The target is molybdopterin molybdenumtransferase MoeA from a Planctomycetales bacterium.

Target sequence: MTHDQAKRLFRKAVECLVDEGGPVKERLLIAYASQLSRIAPSELPPKMVSGFDGFQVKLGQDEVVGDRGNAAAEIAKMSDAEASDIARAVFAMFCDLHDIE

Starting nanobody binder, numbered sequentially along the chain: QVQLVESGGGLVQAGGSLRLSCAASGRNLNFEFVGWFRQAPGKERDIVAAIIDDDGTIYYADSVKGRFTISRDNAKNTVYLQMNSLKPEDTAVYYCNAVSENPGSGRPRYSWGQGTQVTVSS

The structures and binding outcomes that follow are all computed, and none has been measured.

## Mutant 1: D54E

What happens when D54E lengthens an acidic side chain in the binder's CDR2 loop?

Prediction: Predicted affinity is about the same. Asp54 only grazes the target's Arg38 and Arg68, whereas the longer glutamate rests against Arg38 and forms a salt bridge with it. The added charge pair brings no evident benefit, so the starting sequence remains the working design.

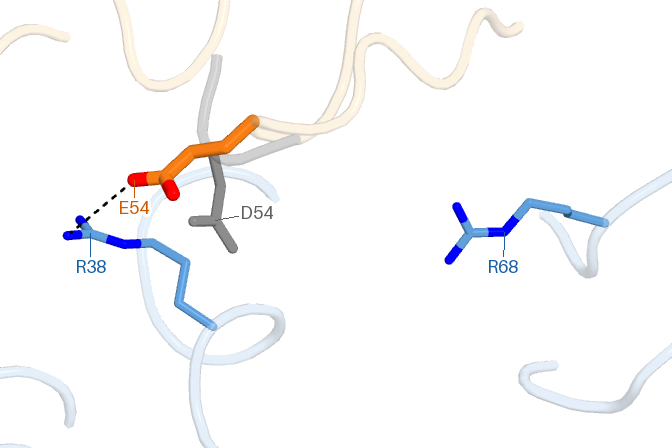
D54E beside target Arg38 and Arg68, with the old side chain in gray, the new one in orange and target residues in blue. The close-ups each come from a single predicted structure, whose polar contacts are dashed; some don't hold up in repeat predictions, and the text doesn't count them.

## Mutant 2: F33G

What follows when F33G removes an aromatic side chain from CDR1?

Prediction: The mutant has lower predicted affinity and is set aside. Phe33 lies against Ile30, Ala33 and Ser34 on a target helix, and with glycine the binder cannot be placed reliably. Losing that cover, and perhaps loosening the loop, may be responsible.

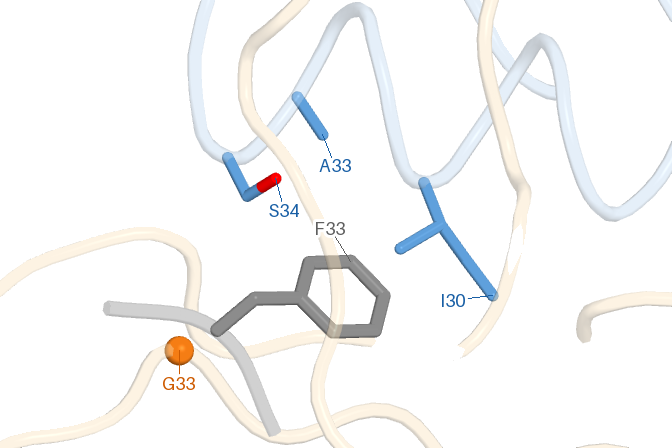
F33G laid onto the earlier design's pose, with target Ile30, Ala33 and Ser34.

## Mutant 3: E32D

How does the binder respond when E32D shortens an acidic residue in CDR1?

Prediction: There is little change in predicted affinity, and the edit is not kept. Glu32 forms salt bridges with target Lys12 and Arg38 and a hydrogen bond with Gln35; aspartate merely brushes Ser34, Gln35 and Arg38. Binder Pro108 gains contact with target Cys16. The lost polar contacts may be worth little, or their loss may be offset.

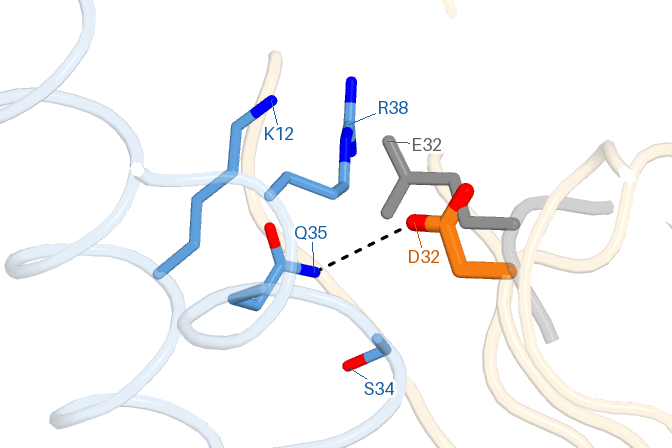
E32D with target Lys12, Ser34, Gln35 and Arg38.

## Mutant 4: Y110I

In CDR3, Y110I exchanges tyrosine for a branched aliphatic residue. What is the effect?

Prediction: Predicted affinity is far higher, and this mutant becomes the working design. Isoleucine keeps tyrosine's packing against target Cys16 and Ile30 but gives up its hydrogen bond to the Lys12 backbone. Among other changes, binder Glu44 leaves the like-charged target Asp80 and pairs with Lys25, while binder Ile52 meets target Arg38. Isoleucine may fit this nonpolar patch in a way that lets the rest of the binder settle better.

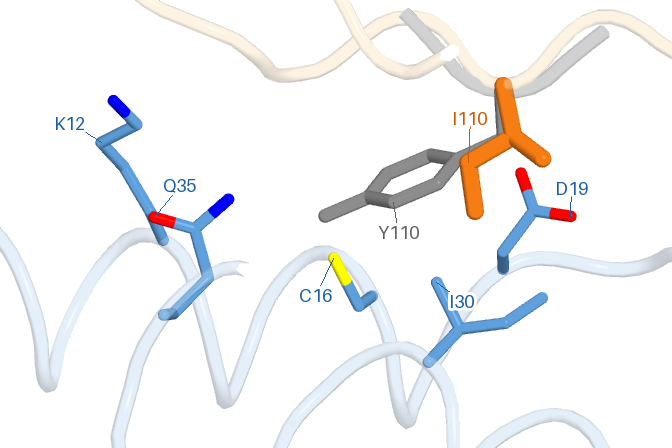
Y110I among target Lys12, Cys16, Asp19, Ile30 and Gln35.

## Mutant 5: T57S

What does removing a methyl group from CDR2 through T57S do?

Prediction: It leaves predicted affinity about level. Thr57 has no lasting contact with the target, while serine hydrogen-bonds to target Arg68. Binder Asp55 also pairs with that arginine, and binder Tyr59 loses contact with target Gly69. The exchange yields no clear gain, so Thr57 stays.

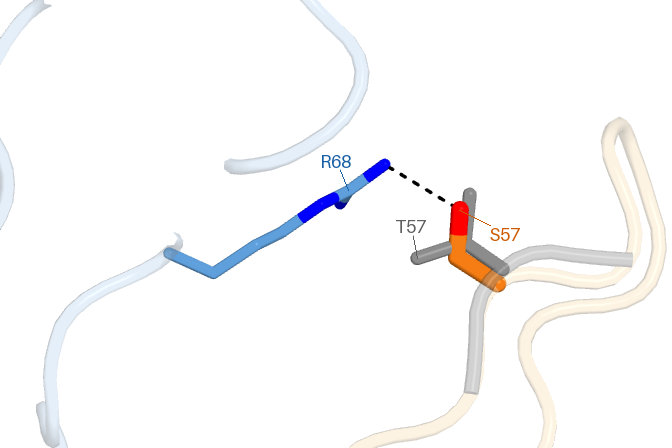
T57S next to target Arg68.

## Mutant 6: I110F

How does I110F, which puts a plain aromatic ring in CDR3, compare with the working design?

Prediction: Its predicted affinity is far lower, so Ile110 is retained. Isoleucine sits against target Cys16 and Ile30, but the phenylalanine mutant has no dependable modelled arrangement from which to read contacts. Both residues are hydrophobic, which suggests that hydrophobicity alone is not enough here.

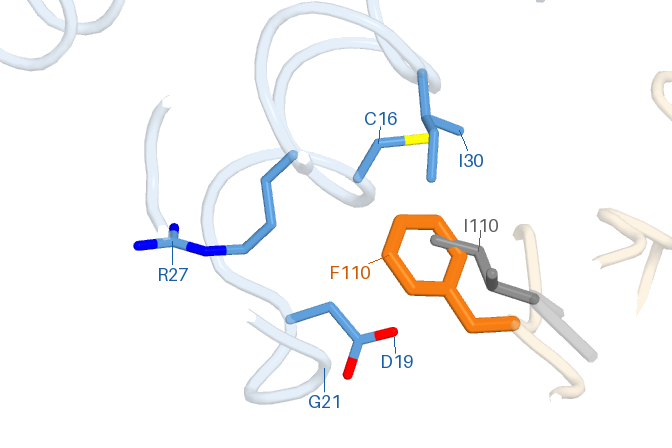
I110F with target Cys16, Asp19, Gly21, Arg27 and Ile30.

## Mutant 7: T57D

Suppose T57D adds a negative charge to CDR2. What results?

Prediction: Predicted affinity hardly moves, and the edit is dropped. Neither threonine nor aspartate holds a steady contact with the target. An acid could complement target Arg68, but this one may be too short to engage it.

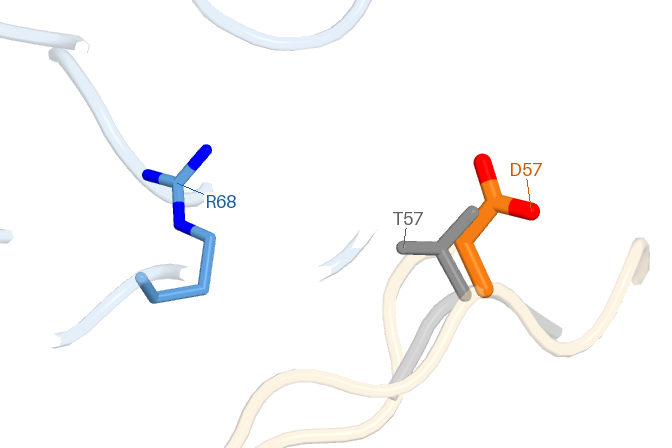
T57D near target Arg68.

## Mutant 8: T57E

What about T57E, a longer acid at the same CDR2 position?

Prediction: Again predicted affinity is essentially unchanged, and the working design stands. Unlike threonine, glutamate reaches target Arg68, lying against it in a salt bridge. Meanwhile binder Asp53 replaces Asp54 as a partner of target Arg38. The new charge pair may repay little more than the cost of shedding water.

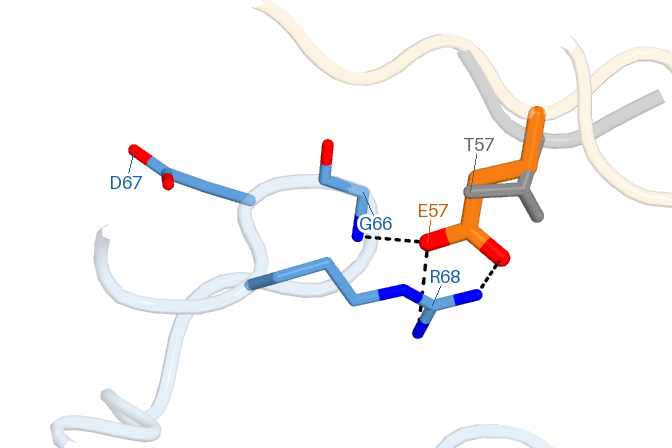
T57E with target Gly66, Asp67 and Arg68.

## Mutant 9: I52W

I52W places a large indole ring in CDR2. How does the mutant fare?

Prediction: Predicted affinity is higher, and I52W joins Y110I in the working design. Ile52 rests only on target Arg38, while tryptophan spans Ser34, Arg38 and Arg68 and hydrogen-bonds to the Ser34 backbone. A broad ring suits the flat faces of arginines, and the indole NH can donate to a backbone carbonyl. These gains apparently outweigh the salt bridges to target Lys25 and Glu26 that are lost as the binder shifts.

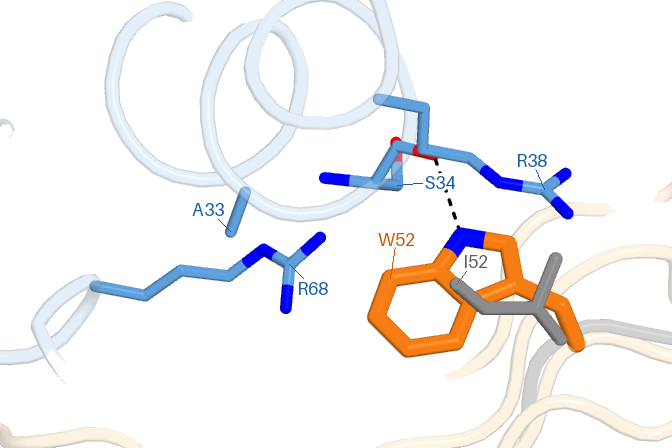
I52W with target Ala33, Ser34, Arg38 and Arg68, the old binder laid onto the new pose.

## Mutant 10: N30S

What comes of N30S, a swap between small polar residues in CDR1?

Prediction: The edit lowers predicted affinity and is discarded. Neither residue touches the target consistently, so direct contacts do not explain the result. The binder moves, however, and its Trp52 loses both packing and hydrogen bonding with target Ser34. Asn30 might help indirectly by shaping its loop.

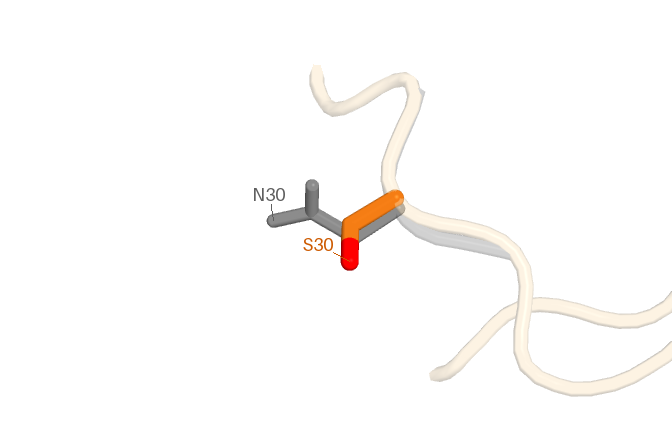
N30S with the old binder laid onto the new pose and no target residue close enough to draw.

## Mutant 11: T57S

With Trp52 now in CDR2, what does T57S do in the same loop?

Prediction: This time predicted affinity is higher, and Ser57 enters the working design. Threonine and serine both just skim target Arg38, so the contacts offer no explanation. The same edit was neutral before I52W, suggesting that its value depends on the surrounding loop or pose.

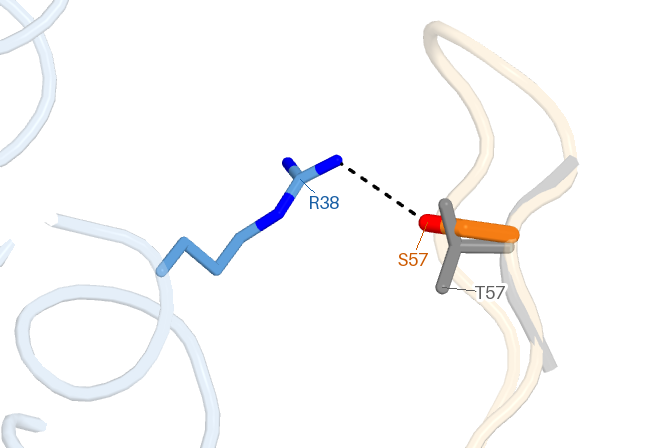
T57S beside target Arg38.

## Mutant 12: D54N

D54N removes a charge from CDR2 while preserving side-chain size. What is expected?

Prediction: Lower affinity is predicted, so Asp54 stays. Its salt bridge with target Arg38 gives way to a hydrogen bond from asparagine to target Arg68, and the binder repositions. Since glutamate was tolerated earlier, negative charge seems to matter more here than exact length.

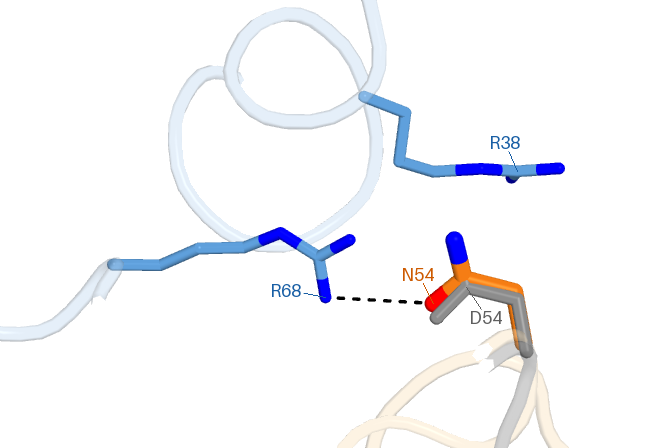
D54N with target Arg38 and Arg68, the old binder laid onto the new pose.

## Mutant 13: R109S

What happens when R109S replaces a long, positive CDR3 side chain with a short, neutral one?

Prediction: Predicted affinity is lower, and Arg109 is kept. Arginine lies along target Glu15 and Cys16, forms a salt bridge with Glu15 and uses its own backbone to hydrogen-bond with Asp19. Serine maintains none of this, and the pose changes. Both reach and charge probably count on this acidic stretch.

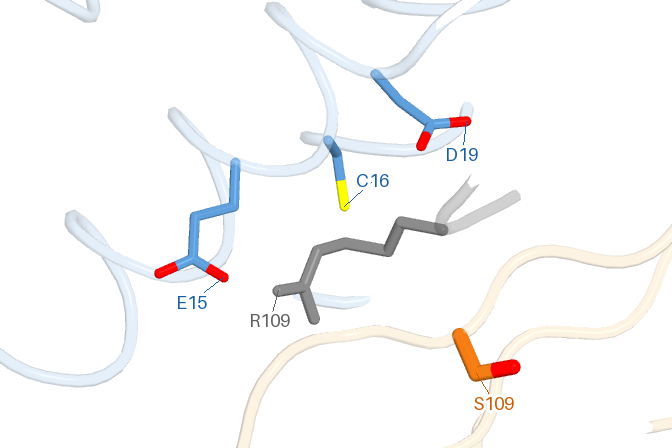
R109S with target Glu15, Cys16 and Asp19.

## Mutant 14: P108T

How does exchanging a CDR3 proline for threonine, P108T, affect the design?

Prediction: This mutant comes out lower in predicted affinity and is not carried forward. Pro108 leans on target Glu20. In a shifted pose, threonine instead meets target Glu15, hydrogen-bonding through both side chain and backbone. Proline's restraint on the loop, or its fit against Glu20, may be worth more than those bonds.

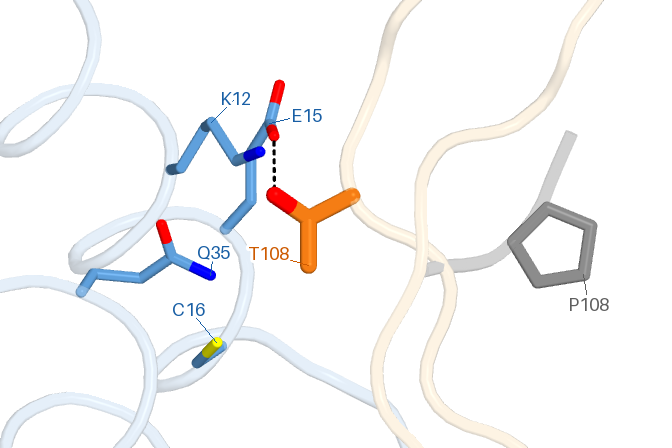
P108T with target Lys12, Glu15, Cys16 and Gln35, the old binder laid onto the new pose.

## Mutant 15: P108K

What if P108K puts a positive charge at that CDR3 position?

Prediction: Predicted affinity is again lower, and Pro108 remains. Lysine trades the contact with target Glu20 for packing against Lys12, Glu15 and Asp19, including a salt bridge to Glu15. Binder Arg109 loses its own bridge to that glutamate, so the neighbors may compete. Both replacements are consistent with proline holding the loop in a useful shape.

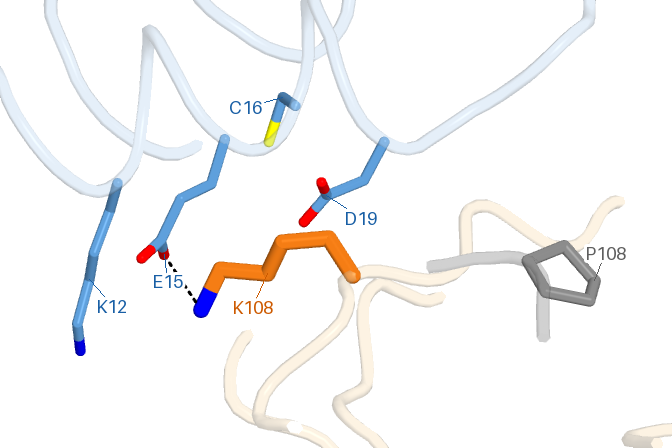
P108K with target Lys12, Glu15, Cys16 and Asp19, the old binder laid onto the new pose.

## Mutant 16: W52S

W52S substitutes a small hydroxyl-bearing residue for the CDR2 tryptophan. What follows?

Prediction: Predicted affinity is much lower, so the working design keeps Trp52. Serine hydrogen-bonds to the backbone of target Ala33, but the packing across Ser34, Arg38 and Arg68 disappears and the binder shifts. Together with I52W, this suggests that broad surface coverage matters more than simply having a backbone hydrogen bond.

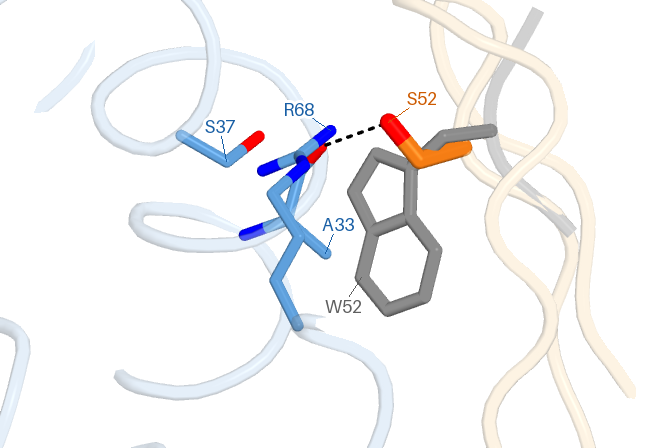
W52S with target Ala33, Ser37 and Arg68, the old binder laid onto the new pose.

## Mutant 17: I110W

How does the design respond when I110W brings tryptophan into CDR3?

Prediction: Predicted affinity stays about the same, and Ile110 is kept. By now isoleucine contacts target Cys16, Asp19, Arg27 and Ile30. Tryptophan covers these plus Gly21 and hydrogen-bonds to Glu26, but loses the backbone bond to Asp19. Its tolerance argues against bulk alone explaining the tyrosine and phenylalanine results, although those come from earlier designs.

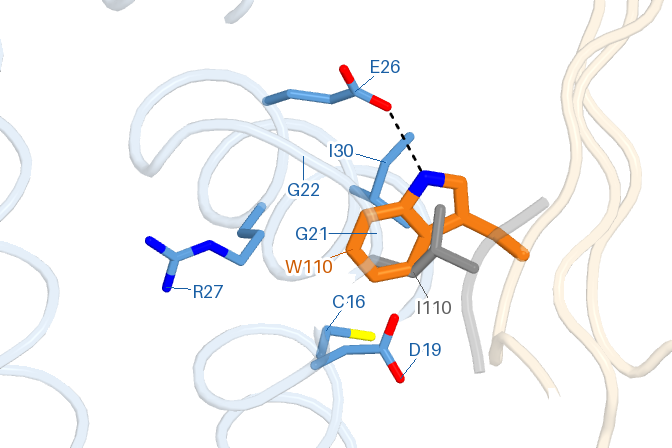
I110W among target Cys16, Asp19, Gly21, Gly22, Glu26, Arg27 and Ile30.

## The resulting design

The best design overall carries I52W, T57S and Y110I. Its predicted affinity is far higher than that of the starting nanobody, and its interface is modelled with moderate confidence.

Final sequence: QVQLVESGGGLVQAGGSLRLSCAASGRNLNFEFVGWFRQAPGKERDIVAAIWDDDGSIYYADSVKGRFTISRDNAKNTVYLQMNSLKPEDTAVYYCNAVSENPGSGRPRISWGQGTQVTVSS

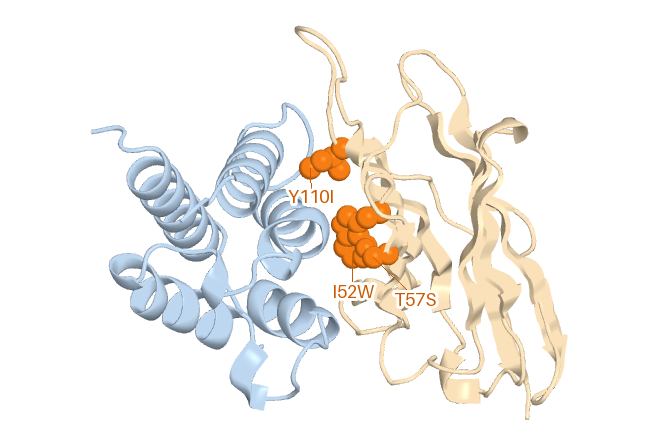
The whole final complex, with the target in pale blue, the binder in pale orange and side chains that differ from the start as orange spheres.

## What the predictions favor

The predictions favor a binder anchored at positions 110 and 52. Isoleucine suits 110, against target Cys16 and Ile30, and tryptophan is comparable in the final setting. Position 52 favors tryptophan, spread across target Ser34, Arg38 and Arg68.

Around these anchors, they favor an acid at binder position 54 facing target Arg38, arginine at 109 facing target Glu15, and phenylalanine at 33 against target Ser34. The binder's Pro108, Asn30 and, alongside Trp52, Ser57 are also preferred, possibly for their effects on loop shape.

The predictions argue against tyrosine or phenylalanine at binder position 110, very small residues at 33, 52 or 109, loss of the charge at 54, and threonine or lysine at 108. They also give little reason to add a salt bridge for its own sake, since the new ones made by Glu54, Glu57 and Lys108 all fail to raise predicted affinity.